Fitting a nanobody to an ABM domain-containing protein

How does a binder grip a surface that is both charged and oily? The site on our target, an ABM domain-containing protein, mixes acidic side chains with aromatic and aliphatic ones across helices and strands. Covering nonpolar groups generally pays, while pulling a charge out of water is costly unless it finds a partner.

The target sequence: MIATYGFNATLTARPGMGDRLVELLLTGLHEGSPGASEYCVVYLVSRSASDPDVVHVTEGWTSEEDHHRIFAGEAAQAIVAQIDGLLAKESEYTDYVPVRGKAAF

The starting nanobody (VHH): QVQLVESGGGMVQPGGSLRLSCAASGFIIYDALMSWVRRAPGKGPEWVSYIRARSSRQLYADSVKGRFTISRDNAKNTLYLQMNSLKPEDTALYYCARVKSIMGPFDYWGQGTQVTVSS

A model of the two together, with the target as the first chain:
């Protein structure tokens, strides 16, 4: 599967909640969760290097439609509702069309 | 303060058409990410259609492509779903929803409007 749609999200946790936010985001990789979907080809959780309560998520999807279809499901909505409960402010998003890349962790 | 009110549902024969409306108040619909979601009896939510904020870009689930059209009338602050060539499997409670953000939850829902396609 190749990514044709993606986005970066900047999530700001309530003070002291950055670790909890990372933990919750990583559950998105569990079986049955959106990040484990065959249509999700990039799911990267990154901490801000300067603010422990700021977390960046980079997602790549086979298509924008595939993202919206999976996102509307109960598993995705349950996770994002819990994430929303940890946030200090509205998330910031930039979407993009992936061109090419490389990753190693 | 934010409200979404769906209407336009009803009973229709297979092959028929319906137009759903979603009247929004408390926010400007042009500035919002809006979605239609349906829930068939005994089933979980199924995404139907999506319209981007400040854009004419529209997206559809494969099951409805070519048959359904999402649109909005900014002067009336209203979202629409035109449903043509209706099938029995389109029978569901249809909700319009505001999407808080690309990765956020649906933050406001209407009460839903029932669409029943019976043969």
């Amino acid at each position: 599967m190749i990514a044709t749609y993606g986005f970066n999200a900047t999530l700001t946790a309530r003070p002291g909640m950055g670790d909890r936010l990372v933990e919750l985001l990583l559950t998105g990789l569990h079986e049955g969760s959106p990040g484990a979907s065959e249509y999700c080809v990039v799911y990267l959780v990154s901490r801000s290097a300067s603010d422990p309560d700021v977390v960046h998520v980079t997602e790549g999807w086979t298509s924008e439609e595939d993202h919206h279809r999976i996102f509307a499901g109960e598993a995705a909505q349950a996770i994002v509702a819990q994430i929303d409960g940890l946030l200090a402010k509205e998330s910031e998003y930039t979407d993009y069309v992936p061109v090419r890349g490389k990753a190693a962790f | 303060q934010v409200q979404l009110v769906e209407s336009g549902g009803g009973m229709v024969q297979p092959g028929g058409s319906l137009r759903l409306s979603c009247a929004a108040s408390g926010f400007i619909i042009y500035d919002a990410l809006m979605s239609w979601v349906r829930r068939a009896p005994g089933k979980g939510p199924e995404w139907v259609s999506y319209i981007r904020a400040r854009s004419s870009r529209q997206l559809y689930a494969d099951s409805v492509k070519g048959r359904f059209t999402i649109s909005r009338d900014n002067a009336k602050n209203t979202l629409y779903l035109q449903m043509n060539s209706l099938k029995p499997e389109d029978t569901a409670l249809y909700y319009c929803a505001r999407v808080k953000s690309i990765m956020g939850p649906f933050d406001y829902w209407g009460q839903g409007t029932q669409v029943t396609v019976s043969s």

All structures and binding effects here are computed, and none is measured. Residues are numbered sequentially along each chain, without an antibody numbering scheme.

At the start, the nanobody's CDR2 loop lies against target E64, E65, H68 and D95, and its framework rests on the stretch from E65 to E74. Its CDR3 loop spans target strand residues F7 and Y93 and the helix carrying Q77 to D84. Each design is made from, and compared with, the best so far, called the current lead.

What does S to F at position 101, in CDR3, do?

Prediction: Modelled binding is about the same. The serine packs against target Y93 and hydrogen bonds to it. Phenylalanine gives up that bond but also reaches target D84, E90 and S91, while binder I102 and M103 each lose some packing. The gains and losses may cancel, and the start remains the current lead.

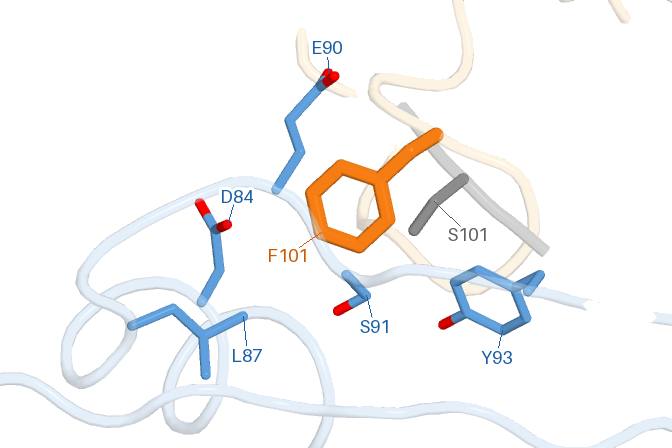
S to F at position 101, with the old side chain gray, the new one orange, and target residues including D84, E90 and Y93 blue. Only one of the repeated predictions is pictured each time, with dashes for its possible hydrogen bonds; the text goes by what most predictions agree on, which may be fewer bonds.

What about L to M at position 59 in CDR2, with S to N at position 101 and M to G at position 103 in CDR3?

Prediction: The design comes out level and is not kept. Binder M59 covers target E64, E65 and H68 as leucine does, and N101 touches target Y93 without serine's hydrogen bond. Glycine surrenders methionine's packing against target F7, V57 and Y93, but its backbone bonds to Y93, perhaps in compensation.

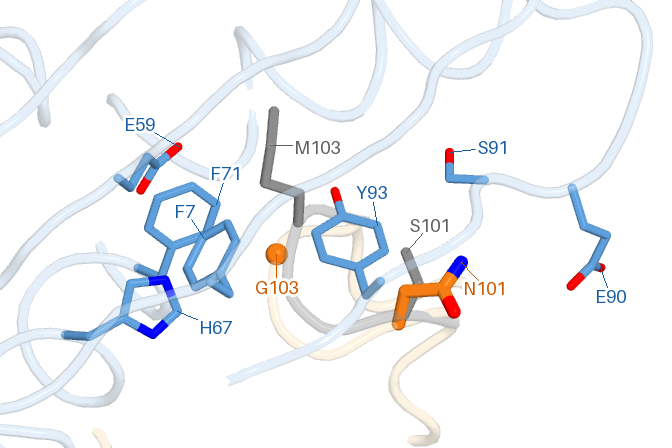
M to G at position 103 and S to N at position 101, near target F7 and Y93.

How does R to W at position 52 fare alongside R to Y at position 57 and F to L at position 106?

Prediction: It falls far behind, and the model cannot place the nanobody with confidence. In the current lead, both CDR2 arginines form salt bridges with target E64, R52 also pairs with target D95, and F106 in CDR3 meets target A72 and Q77. Removing positive charge opposite those acids is a plausible cause, though this design cannot separate the mutations.

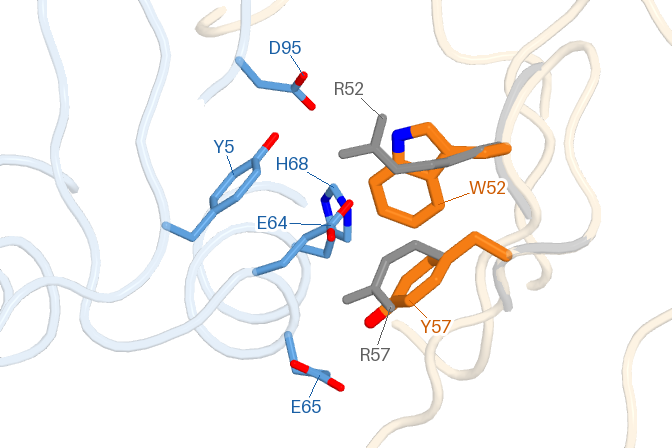
R to W at position 52 and R to Y at position 57, overlaid on the earlier pose near target E64 and D95.

What follows from I to R at position 102, in CDR3?

Prediction: The modelled interface improves, and this becomes the current lead. Isoleucine offers only nonpolar contact to target F7, Y93 and D95. Arginine still lies against both rings, reaches target H67, hydrogen bonds to Y5 and forms a salt bridge with D95. A long stem with a charged tip seems to suit aromatics bordered by an acid.

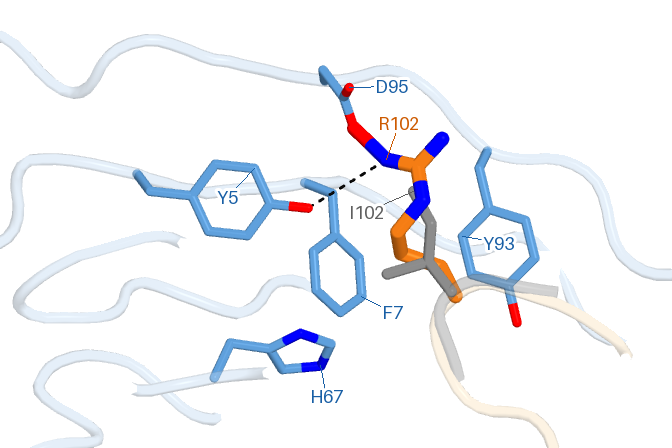
I to R at position 102, among target Y5, F7, H67, Y93 and D95.

And P to Y at position 105, further along CDR3?

Prediction: The mutation is predicted to strengthen binding and is carried forward. Both residues rest on target V80, A81 and D84, but their neighbours shift. Binder M103 gains target L11, V80 and I83, while it and R102 leave target F7, and binder W47 leaves target A72. Replacing rigid proline may let the loop settle differently against the nonpolar surface.

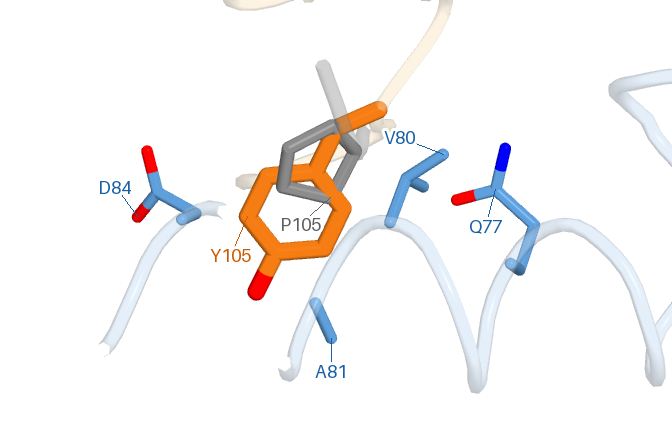
P to Y at position 105, beside target V80, A81 and D84.

What happens with R to M at position 52 alone?

Prediction: Binding becomes far less likely, by the model, and no reliable pose emerges. Methionine is long and flexible but cannot replace arginine's salt bridges to target E64 and D95. This single mutation suggests that the charged CDR2 contact anchors the interface.

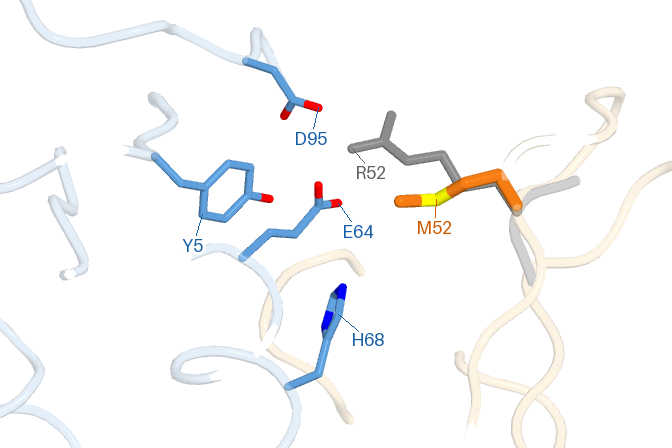
R to M at position 52, near target E64, H68 and D95.

How does S serve in the mutation R to S at position 102?

Prediction: The design comes out behind. Serine still touches target Y93, but the salt bridge to D95 goes, and binder M103 slips away from target L11 and I83. A short polar side chain probably fills this space too poorly to support the loop.

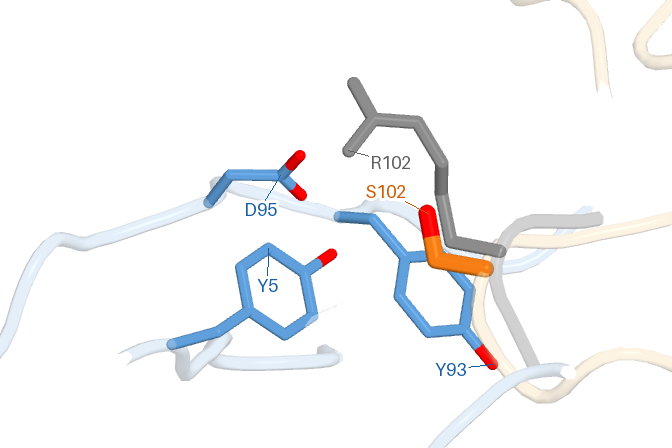
R to S at position 102, with target Y5, Y93 and D95.

What comes of combining L to D at position 33, S to G at position 101 and F to L at position 106?

Prediction: The modelled interface improves greatly, and all three mutations enter the current lead. Position 33, in CDR1, has no lasting target contact before or after. In CDR3, glycine only grazes target Y93, where serine packs. Leucine keeps the packing and backbone hydrogen bond to target Q77 but lets go of A72.

Binder R102 and M103 both regain target F7, and M103 loses target I83. Glycine's flexibility might help the loop seat itself, but the contacts do not explain so large a gain, and no one mutation can take the credit.

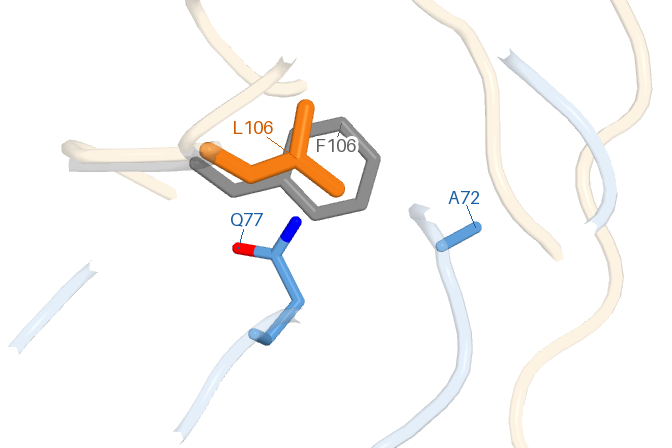
F to L at position 106, beside target A72 and Q77.

What about Y to T at position 50, K to N at position 100 and G to S at position 104?

Prediction: Together they are predicted to weaken binding. In CDR2, T50 still meets target H68. In CDR3, S104 keeps the backbone bond to target Q77 and adds contact with F71. Asparagine, however, loses lysine's salt bridge and most of its contact with target D84, and binder M103 leaves target L11 and Y93. The missing charge pair is a reasonable suspect, though it is not tested alone.

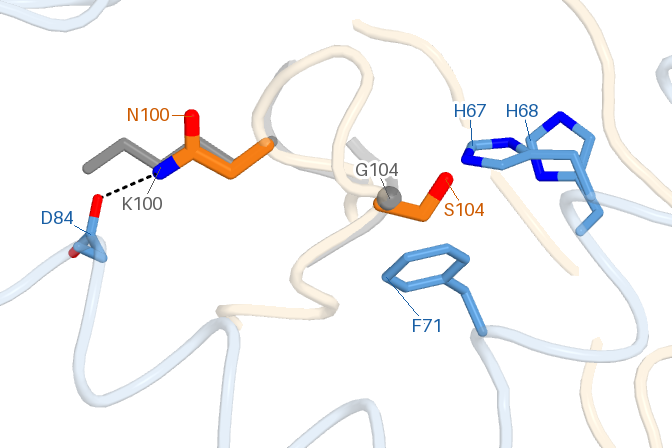
G to S at position 104 and K to N at position 100, with target F71 and D84.

Where does a design land with R to N at position 52, R to E at position 102 and M to Y at position 103?

Prediction: It lands behind the current lead. Binder N52 makes no steady contact, so its position no longer bridges target E64 and D95. Glutamate keeps the aromatic packing and hydrogen bonds to target Y5 and H67, but brings negative charge close to D95. Tyrosine trades target F7 for F71. A poorer charge match probably outweighs the added bonds.

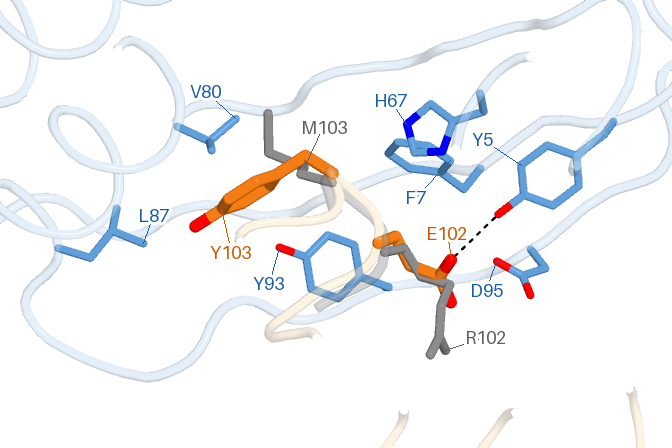
M to Y at position 103 and R to E at position 102, near target F7, Y93 and D95.

Does M to L at position 103 matter?

Prediction: Expected binding hardly changes, so methionine stays. Leucine holds on to target F7 and L11 while losing V80 and Y93. This nonpolar patch apparently accepts a shorter, branched side chain.

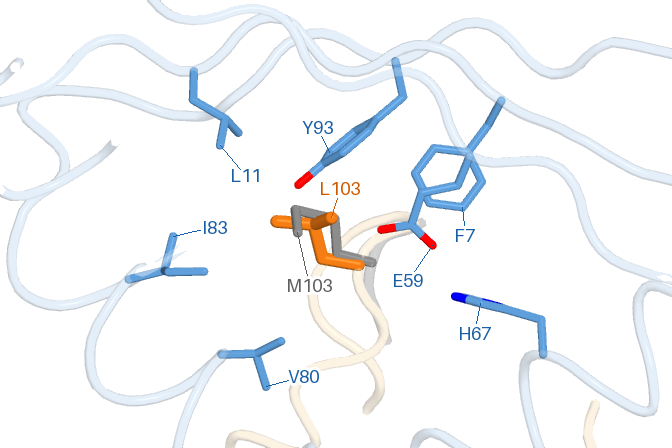
M to L at position 103, among target F7, L11, V80 and Y93.

What if CDR3 takes R to P at position 102, Y to L at position 105 and L to Y at position 106?

Prediction: The modelled interface holds steady, and the current lead stands. Proline keeps target F7 and Y93 and adds A9. Leucine covers the same target V80, A81 and D84, and the new tyrosine adds target A72. Binder M103 moves from target F7, L11 and Y93 to L25 and V57, suggesting an alternative packing of similar quality.

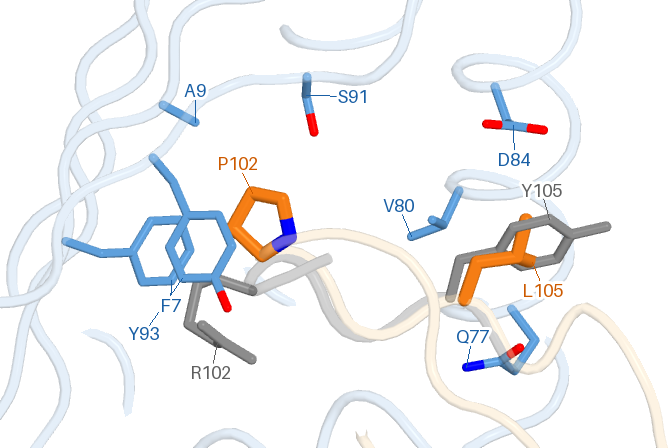
R to P at position 102 and Y to L at position 105, with target F7, A9, V80 and D84.

How does G to I at position 101 fare?

Prediction: The modelled interface deteriorates. Isoleucine presses against target Y93, which glycine only brushes, yet binder R102 loses target F7. Bulk alone is a doubtful explanation, since phenylalanine is tolerated here in the starting design. Isoleucine branches right beside the backbone, which may restrict the loop's shape.

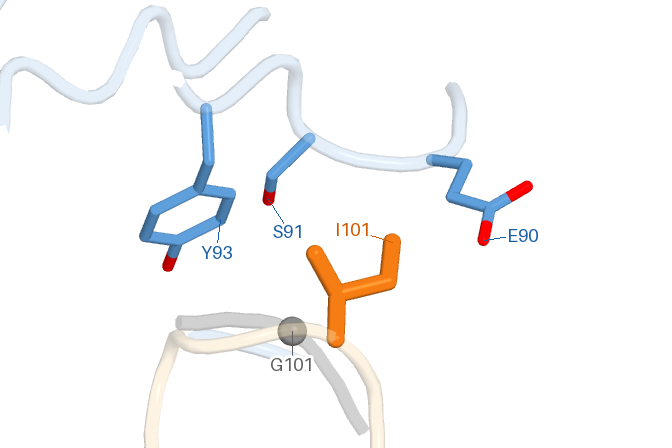
G to I at position 101, near target E90, S91 and Y93.

What does L to Y at position 106 do by itself?

Prediction: It roughly ties with the current lead and is not kept. The ring adds contact with target A72, while the packing and backbone bond to Q77 persist. That bond needs no particular side chain, which may explain the tolerance.

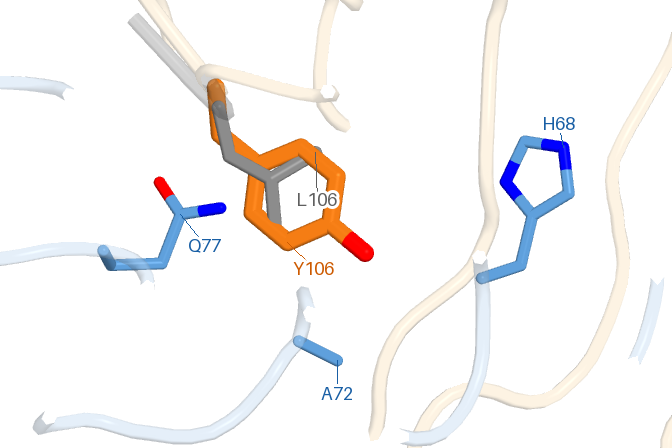
L to Y at position 106, beside target H68, A72 and Q77.

And R to L at position 102?

Prediction: Binding is about as likely, by the model, and arginine stays. Both side chains lie against target F7 and Y93, and leucine also touches D95. In the current lead, arginine no longer shows its earlier salt bridge, so covering the rings may now matter more than carrying a positive charge.

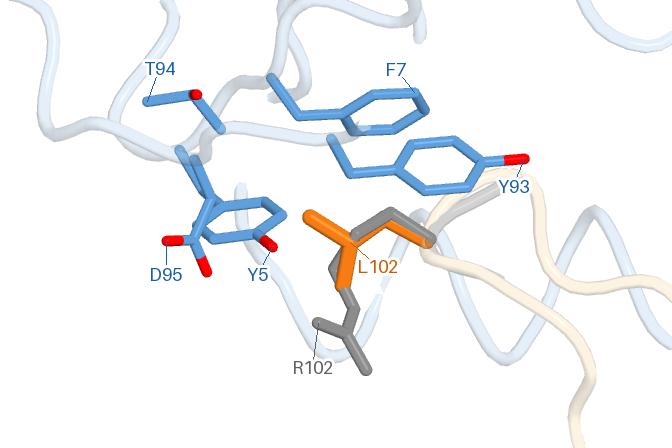
R to L at position 102, with target F7, Y93 and D95.

What is the effect of G to R at position 104?

Prediction: The design finishes level, leaving glycine in place. Arginine keeps the backbone bond to target Q77, pairs with E64, hydrogen bonds to Y5, H67 and H68, and packs against both histidines and F71. Binder R102 gains hydrogen bonds too, while M103 trades target F7 and Y93 for I83. That lost packing, with the cost of burying a charge, may offset the new contacts.

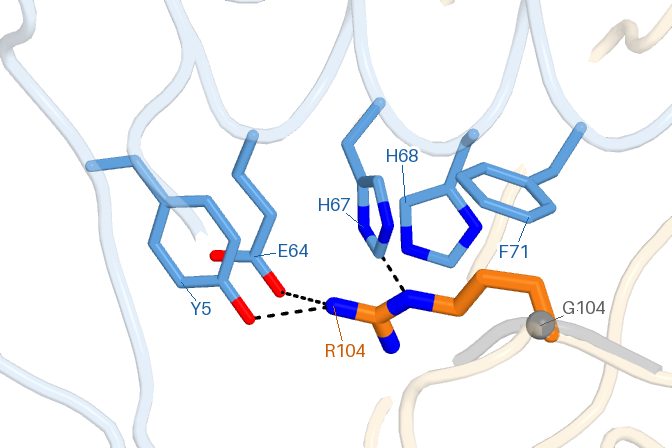
G to R at position 104, among target Y5, E64, H67, H68 and F71.

What about A to S at position 53, together with R to L at position 102 and L to Y at position 106?

Prediction: Computed binding is essentially unchanged, and nothing is carried forward. Position 53, in CDR2, makes no stable target contact either way. Leucine keeps target F7 and Y93 and adds D95, and tyrosine keeps target Q77 and adds A72, just as each does separately.

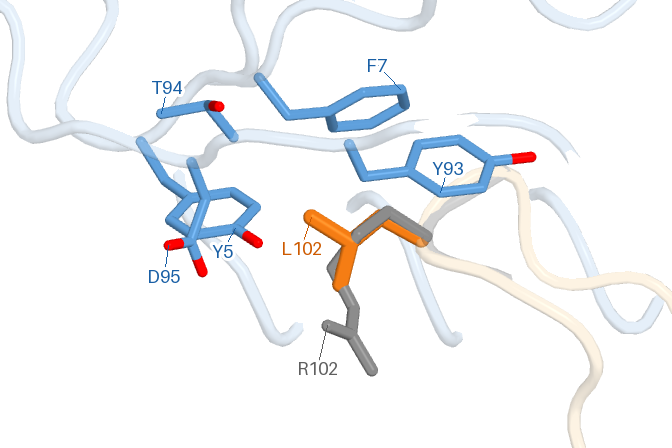
R to L at position 102, near target Y5, F7, Y93 and D95.

How does L to K at position 59, in CDR2, compare?

Prediction: It comes out neither ahead nor behind, so leucine remains. Lysine preserves the packing against target E64 and E65, reaches H68 and forms a salt bridge with E65. The new pair may only repay the cost of taking both charges partly out of water.

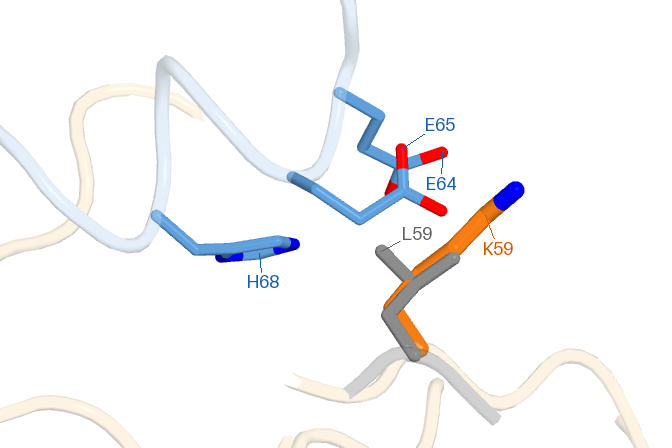
L to K at position 59, beside target E64, E65 and H68.

What does M to V at position 103 change?

Prediction: The modelled interface is about as good, and the current lead stands. Valine retains target F7 and Y93, exchanges L11 and V80 for F71, and makes a backbone hydrogen bond to H67. Binder K100 loses its packing against target D84. Again, the loop seems able to fit this patch in several ways.

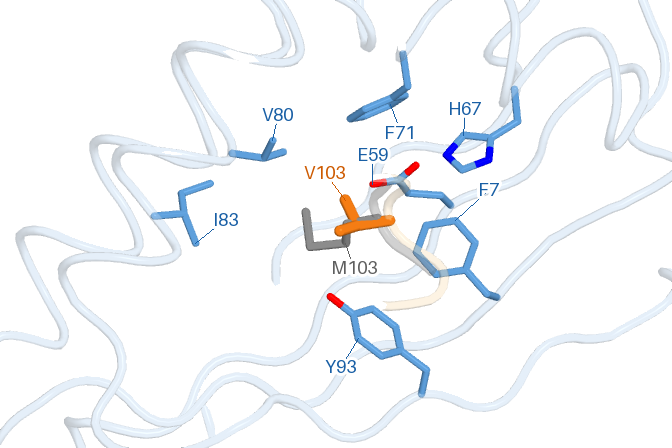
M to V at position 103, among target F7, H67, F71 and Y93.

The best design overall carries L to D at position 33, S to G at position 101, I to R at position 102, P to Y at position 105 and F to L at position 106. It comes out far ahead of the start in the prediction, with a confidently modelled interface.

Its sequence: QVQLVESGGGMVQPGGSLRLSCAASGFIIYDADMSWVRRAPGKGPEWVSYIRARSSRQLYADSVKGRFTISRDNAKNTLYLQMNSLKPEDTALYYCARVKGRMGYLDYWGQGTQVTVSS

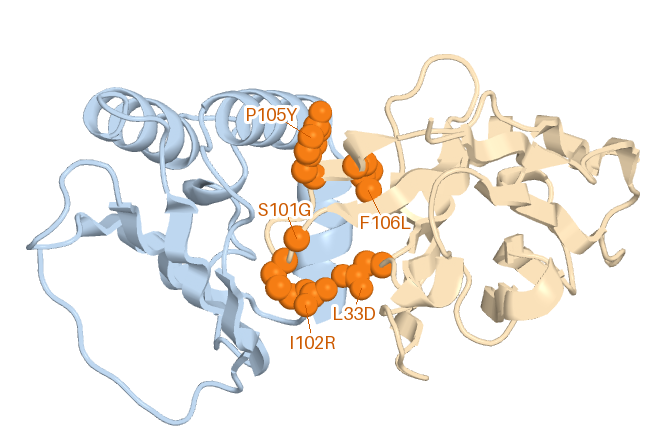
The whole final complex, with the target pale blue, the binder pale orange and side chains that differ from the start as orange spheres.

So what does this target want? The predictions favor positive side chains facing its acids. The clearest case is binder R52, between target E64 and D95, since every design that replaces it falls behind. Binder R57, K100 and framework R39 pair with target E64, D84 and E74 respectively, though none is tested alone. Binder W47, Y50 and L59 add packing along the target helix that holds E65 and H68.

In CDR3, the predictions favor a side chain at 102 that covers target F7 and Y93, with arginine and leucine comparable in the final setting. Position 103 accepts methionine, leucine or valine. Tyrosine is preferred to proline at 105, and leucine is tolerated there in combination. Positions 104 and 106 hold target Q77 through their backbones and allow different side chains, while glycine is preferred to isoleucine at 101.

By the model, the things to avoid are removing R52, shrinking 102 to serine and placing isoleucine at 101. Less certainly, it is unhelpful to lose the charge at 100 or put an acid beside target D95. Further salt bridges from 59 or 104 bring no predicted gain, so keeping the existing charge pairs and a well-seated CDR3 appears to count for more than adding contacts.